Engineer: The target is the immunity protein Imm1: MTARTSDLLRSNDIDVRQLTPDVDLVDAIRQLSQDPELGCPWSWTLSSLRDDLPWYEQPALSVGVRDAETGALAWQDQPPMVPANGTNTEPVDYWLGGLHHTPMDAHTELPMELVLRAVAEYVRTGERPACVEWIAAR

The starting minibinder is: SKEERLEELAKRFLKEVYKIDPKNKKMYKEAEEFLEKVIEVFREGKIKEFLVLSRKFDRLAKRLRKKYGDKIDRLERIFEEIEEVFQ

The predicted pose of the binder on its target:
């Protein structure tokens, strides 16, 4: 992982429209999930800002990495959305950019491969990932 | 009441937005619309929706600090008081 990519993952918020070609965000997140020295679960807010929406209407994708098998997704919108098949019954601890304690809501944890697939779709489309079934947060 | 406190804080928030940049009418209008959403979710008891709005404000505040520097300090403190109403 390059120093530039490592610095990006230390950010709380990542605008996927501003990624340069030398940065492979999906691969970077996969590498973190496989890192035995990760220390704690990390999360990020991914955005794909739309010029036709005011700032308070912009949706975003919350992404979390716990380990090689488990990550998390949430959709920051009104109402907020969580995966229908999320496995945690309670909020779980994550750290934005590996630093700021910011729990992920109940029903957000998923197999890491699905999390990575959703991130790949979001980077490509800027739209709520269709590979996940979404329900309103409870 | 907490609703009266929230409405007071919203007025203070708008005054501060005006002070930061009186010429930026778009910013003022968007602040008005944002606060209408905050009051609406308060009245409906939608705490999780408020948390999303709070995160959106945090992202906006980072952009405003790049443009206006320390002029946004009071705006951020007013929003912290708004967050306390929801606790």

Analyst: Every structure and binding outcome discussed here is a computational prediction, not a measurement.

Engineer: The first mutant has L to Q at position 53 and R to Y at position 63, in the binder's third helix. L53 rests against the target's Q78, and R63 grazes its W55. What happens?

Analyst: It ranks far worse than the start, with no reliable bound arrangement. The effects of the two mutations cannot be separated.

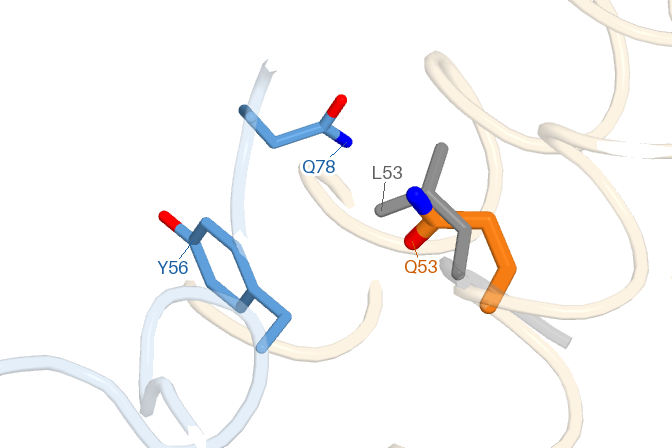
L to Q at position 53, with the old side chain gray, the new one orange, and target Y56 and Q78 blue. Only one of the repeated predictions is pictured each time, with dashes for its possible hydrogen bonds; only those that persist from model to model count as bonds in the text.

Engineer: What about K to V at position 48, in the same helix? K48 forms a salt bridge with target D105, lies against R138 and hydrogen-bonds to its backbone.

Analyst: Computed binding goes down sharply, and no convincing complex emerges. Valine's side chain can make neither polar interaction, which probably removes an anchor.

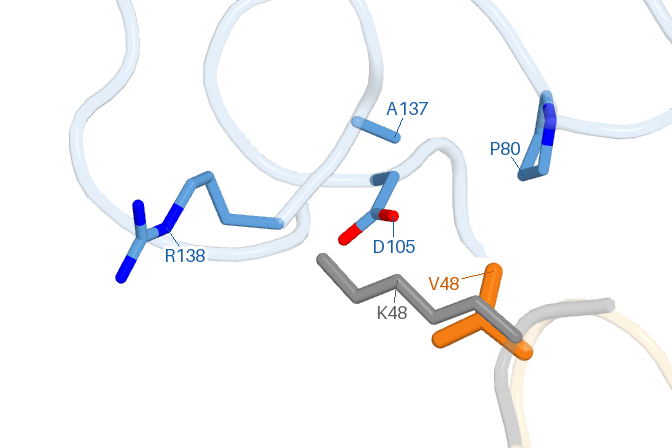
K to V at position 48, with target D105 and R138.

Engineer: And R to K at position 63, where arginine brushes target W55?

Analyst: It ranks about the same, so the starting design stays. Lysine finds no lasting contact, suggesting that the arginine contributes little here.

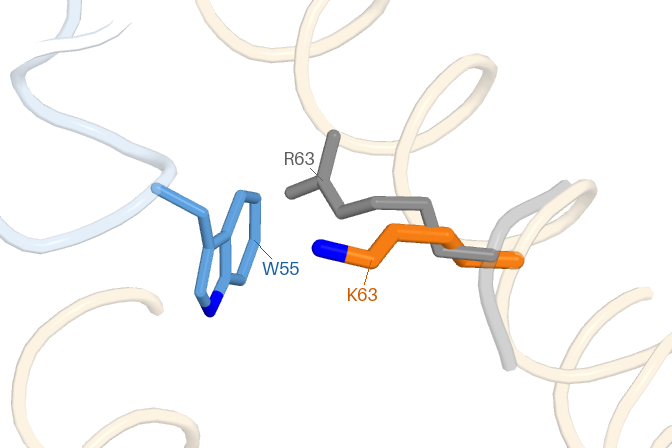
R to K at position 63, with target W55.

Engineer: Next come V to F at position 41, in helix 2, and E to D at position 49, in helix 3. V41 just reaches target Q78, while E49 lies against P79.

Analyst: The modelled interface improves, making this the best design so far. F41 packs against target Q78, and D49 hydrogen-bonds to it through its own backbone. Binder K56 gains a bond to the backbone of target Q58, though binder L53 leaves Q78. A closer fit around Q78 may explain the pair's gain.

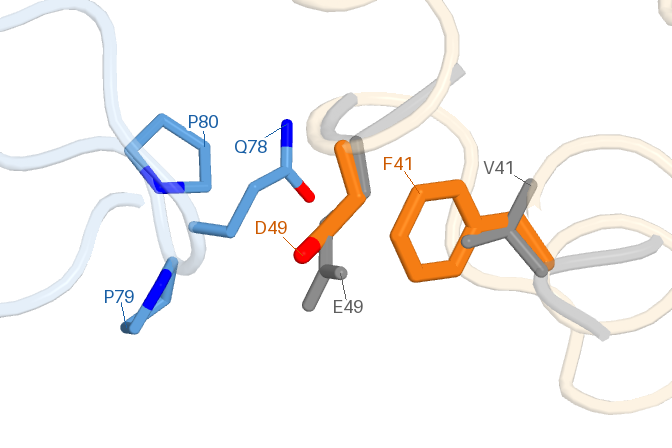
V to F at position 41 and E to D at position 49, with target Q78, P79 and P80.

Engineer: From there, what about D to E at position 49 with R to E at position 55? D49 has that backbone bond, and R55, in helix 3, skims target S62, Q76 and P103.

Analyst: This is a far poorer predicted binder. E49 keeps the bond and packs against target Q78 and P80, while E55 grazes Q76. These contacts don't explain the drop, though added negative charge may suit this acidic target badly.

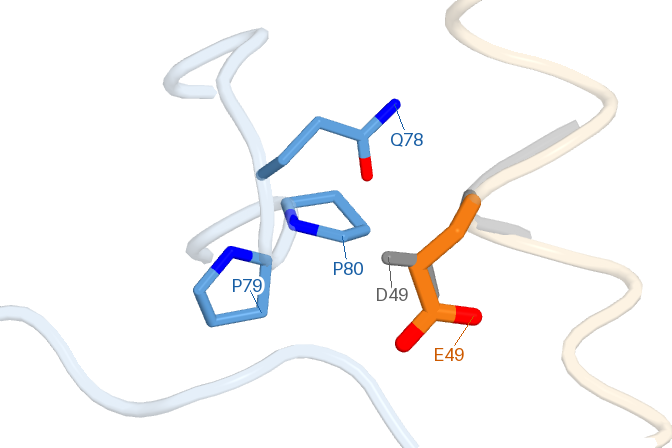
D to E at position 49, with target Q78, P79 and P80.

Engineer: How about L to K at position 53 and K to A at position 62, both in helix 3? L53 now rests on target Y56, and K62 brushes N12.

Analyst: The mutant ranks worse. K53 bonds to the target's Y56 backbone, E57 and Q78, while A62 has no stable partner. However, binder F41 leaves target Q78, and binder K48 loses its bridge to D105. The new polar contacts apparently fail to repay such losses.

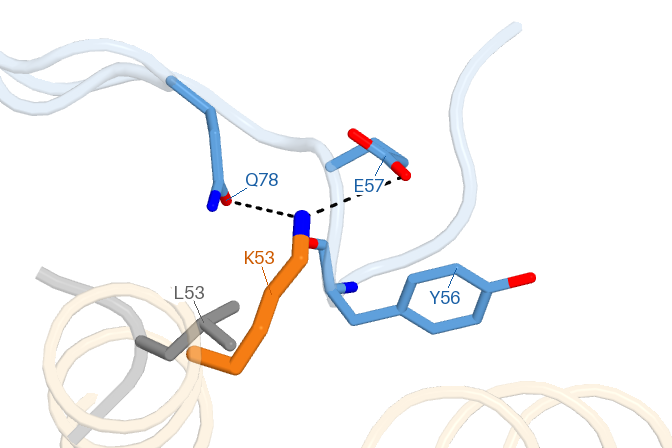
L to K at position 53, with target Y56, E57 and Q78.

Engineer: What does R to L at position 55 do, given arginine's faint contact with target S62, Q76 and P103?

Analyst: Computed binding goes up, and L55 joins the best design so far. It only grazes target Q76 and T102, so contacts offer little explanation. Perhaps an uncharged side chain sits more comfortably at this edge.

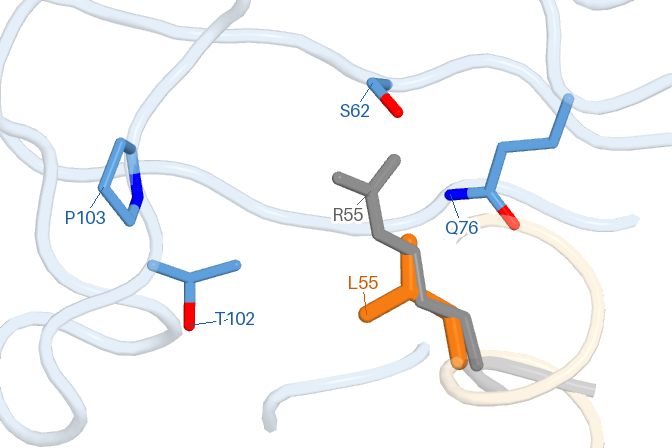
R to L at position 55, with target S62, Q76, T102 and P103.

Engineer: Now take V to D at position 52 and F to Y at position 57, in helix 3. V52 nestles against target Q76 and P80, and F57 against W55.

Analyst: The modelled interface deteriorates badly, leaving no dependable placement for the binder. Burying a charge or an extra hydroxyl could be costly, and either mutation may be responsible.

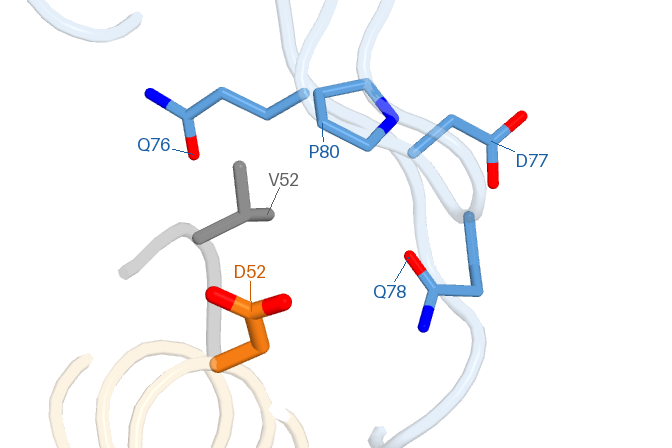
V to D at position 52, with target Q76 and P80.

Engineer: And K to A at position 48? The lysine bridges to target D105, bonds to the R138 backbone and also touches A137.

Analyst: It is a poorer predicted binder. Alanine merely brushes target P80, presumably lacking the reach and charge to hold this patch.

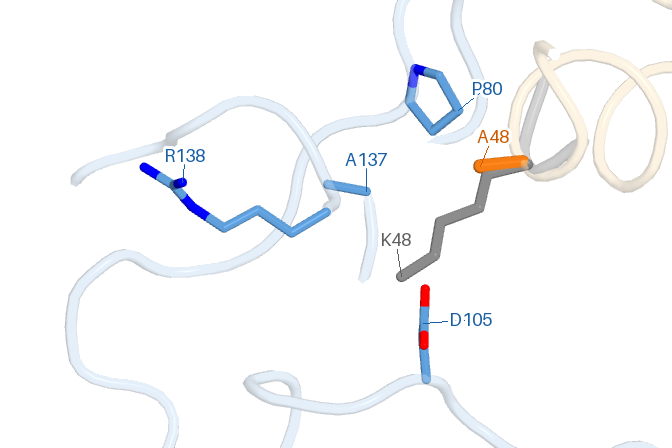
K to A at position 48, with target P80, D105, A137 and R138.

Engineer: What about K to N at position 56, in helix 3? K56 lies against target W55 and Y56 and hydrogen-bonds to the backbones of Y56 and Q58.

Analyst: Computed binding is essentially unchanged, and K56 stays. Asparagine preserves those contacts, so the positive charge seems dispensable.

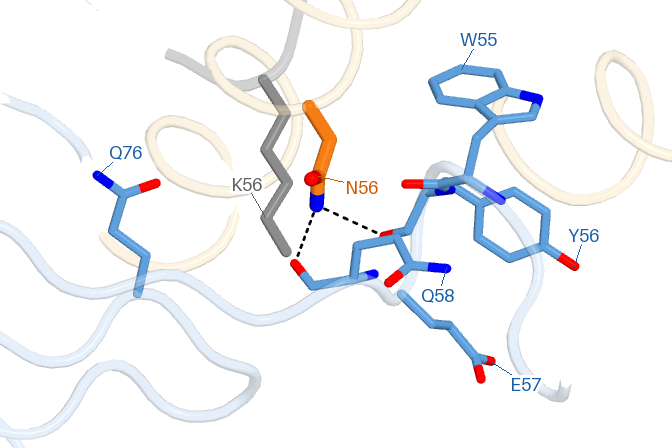
K to N at position 56, with target W55, Y56 and Q58.

Engineer: How does V to Y at position 52 fare, where valine meets target Q76 and P80?

Analyst: It ranks much worse. Tyrosine touches the same residues, so no lost partner accounts for this. Its ring may be too bulky for the space.

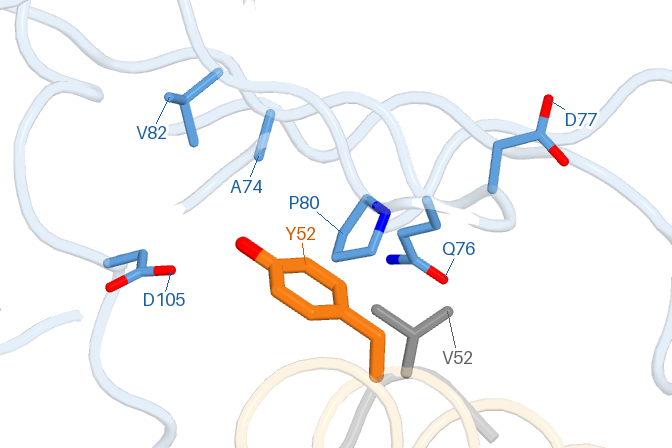
V to Y at position 52, with target Q76 and P80.

Engineer: In helix 2, binder F34 presses against target W55 and Y56. What follows from F to L at position 34?

Analyst: Computed binding goes down steeply. Leucine retains W55 but loses Y56, suggesting that the broad phenyl ring is needed to span both aromatics.

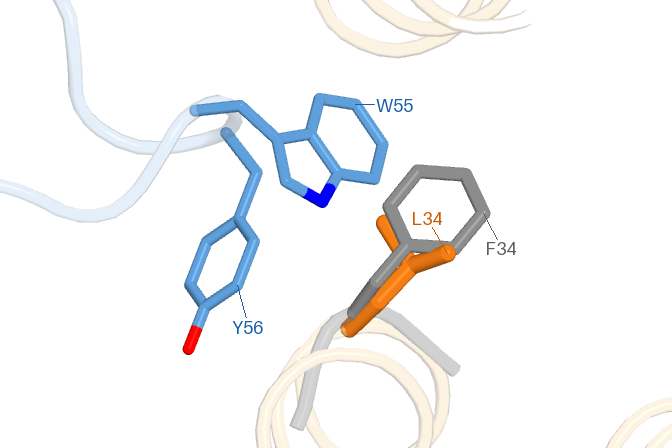
F to L at position 34, with target W55 and Y56.

Engineer: And K to Q at position 56, where lysine touches target W55 and Y56 and makes those backbone bonds?

Analyst: The ranking holds about level, and the mutation is not kept. Glutamine gives up W55 but still bonds to the Y56 and Q58 backbones, which may matter more.

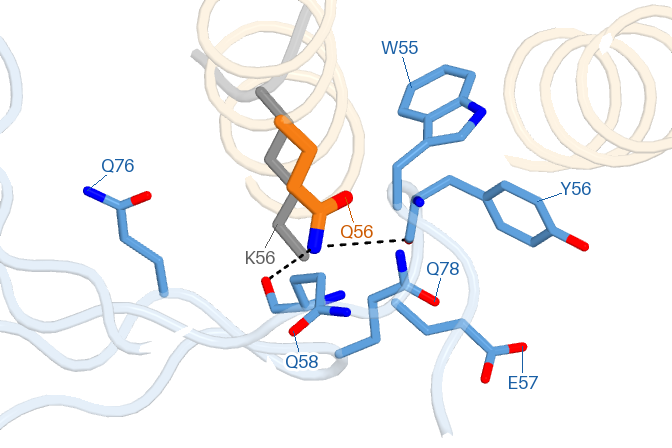
K to Q at position 56, with target W55, Y56 and Q58.

Engineer: Starting from those same contacts, what about K to R at position 56?

Analyst: It is a comparable predicted binder, so lysine remains. Arginine keeps the contacts, touches target E57 and forms a salt bridge with D77. The cost of shedding water may cancel the benefit of pairing those charges.

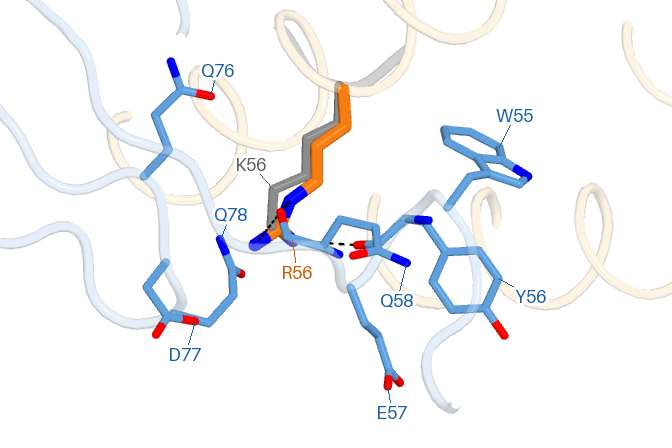
K to R at position 56, with target W55, Y56, E57, Q58 and D77.

Engineer: Consider I to K at position 47 with K to A at position 48. I47, in helix 3, has no regular target contact, while K48 holds target D105 and R138.

Analyst: The modelled interface deteriorates greatly. K47 finds no stable partner, and A48 only skims target P80, D105 and A137. The lost anchor probably contributes, but the drop exceeds that for A48 alone, so K47 may add a cost that contacts don't reveal.

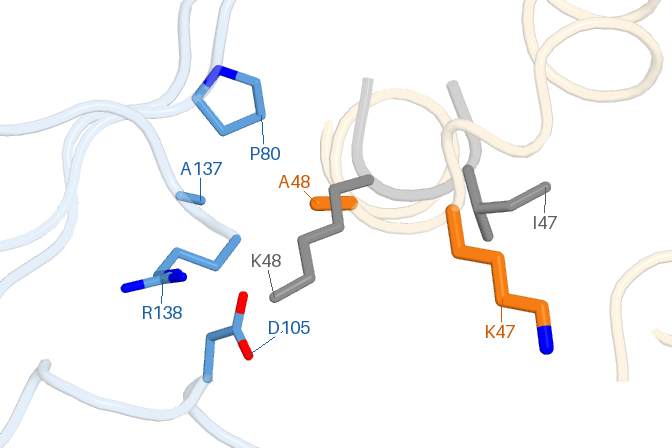
I to K at position 47 and K to A at position 48, with target P80, D105, A137 and R138.

Engineer: What about Y to E at position 18 and L to R at position 60? Y18, in helix 1, has no consistent target contact, and L60, in helix 3, leans on target W55.

Analyst: This is a better predicted binder and becomes the best design so far. R60 still packs against W55, and E18 stays out of steady contact. Arginine can pair favorably with an aromatic ring, but neither mutation can be credited alone.

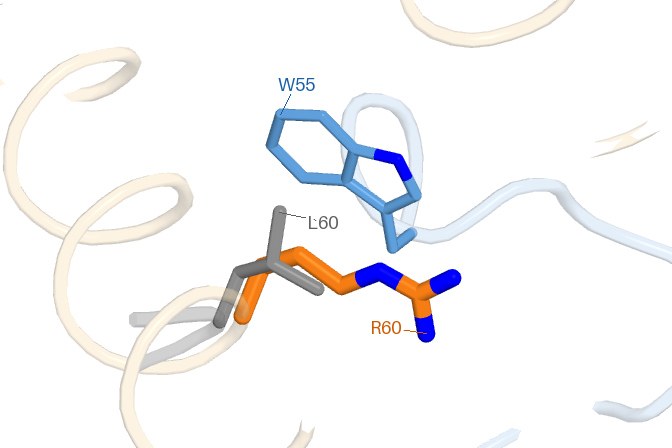
L to R at position 60, with target W55.

Engineer: On that design, what about K to V at position 48 and K to I at position 62? K48 still engages target D105 and R138, and K62 grazes N12.

Analyst: It ranks far worse. V48 settles against target P80, and I62 just brushes N12. Losing the polar anchor is the likely cause, as with the earlier valine mutant.

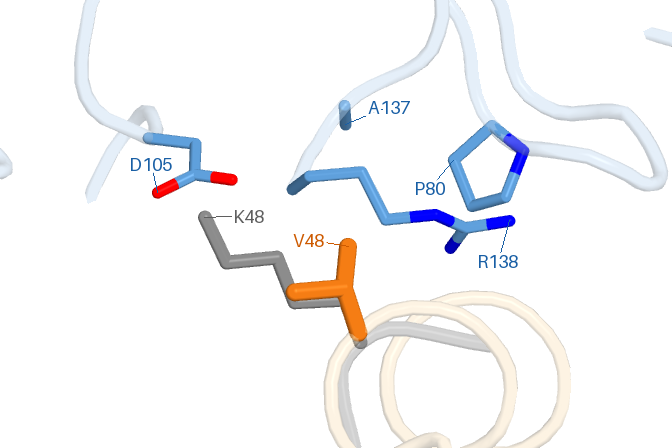
K to V at position 48, with target P80, D105 and R138.

Engineer: Which design is best overall?

Analyst: The one carrying E18, F41, D49, L55 and R60. It ranks far better than the start and has a confidently predicted interface: SKEERLEELAKRFLKEVEKIDPKNKKMYKEAEEFLEKVIEFFREGKIKDFLVLSLKFDRRAKRLRKKYGDKIDRLERIFEEIEEVFQ

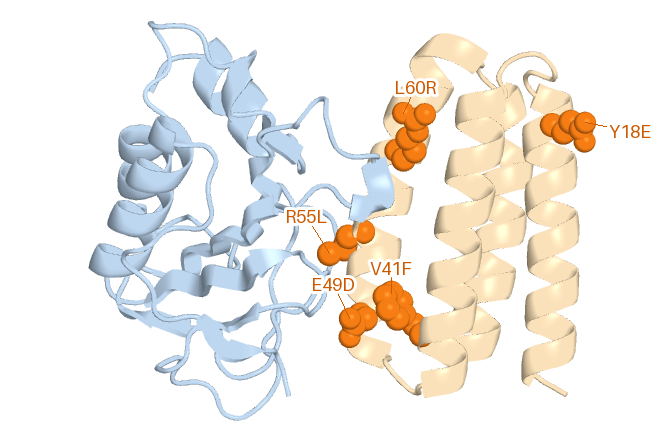
The final complex, with the target pale blue, the binder pale orange and the mutated side chains as orange spheres.

Engineer: What does this target want from a binder?

Analyst: The predictions favor surrounding target W55 and Y56 with the binder's aromatic F34 and F57, supported by E30, E33, K37 and R60. They also favor lysine at position 48 to reach target D105 and R138, and a compact valine at 52 against Q76 and P80. Binder F41 covers target Q78, with D49 alongside on P80, while binder R59 and R63 meet target D13.

Position 56 accepts K, N, Q or R, all able to donate hydrogen bonds to the target backbone, and 55 prefers leucine to arginine. The models argue against short nonpolar residues at 48, a large ring at 52 and leucine at 34. Acidic residues at 52 or 55 are also suspect, though that evidence comes only from paired mutations.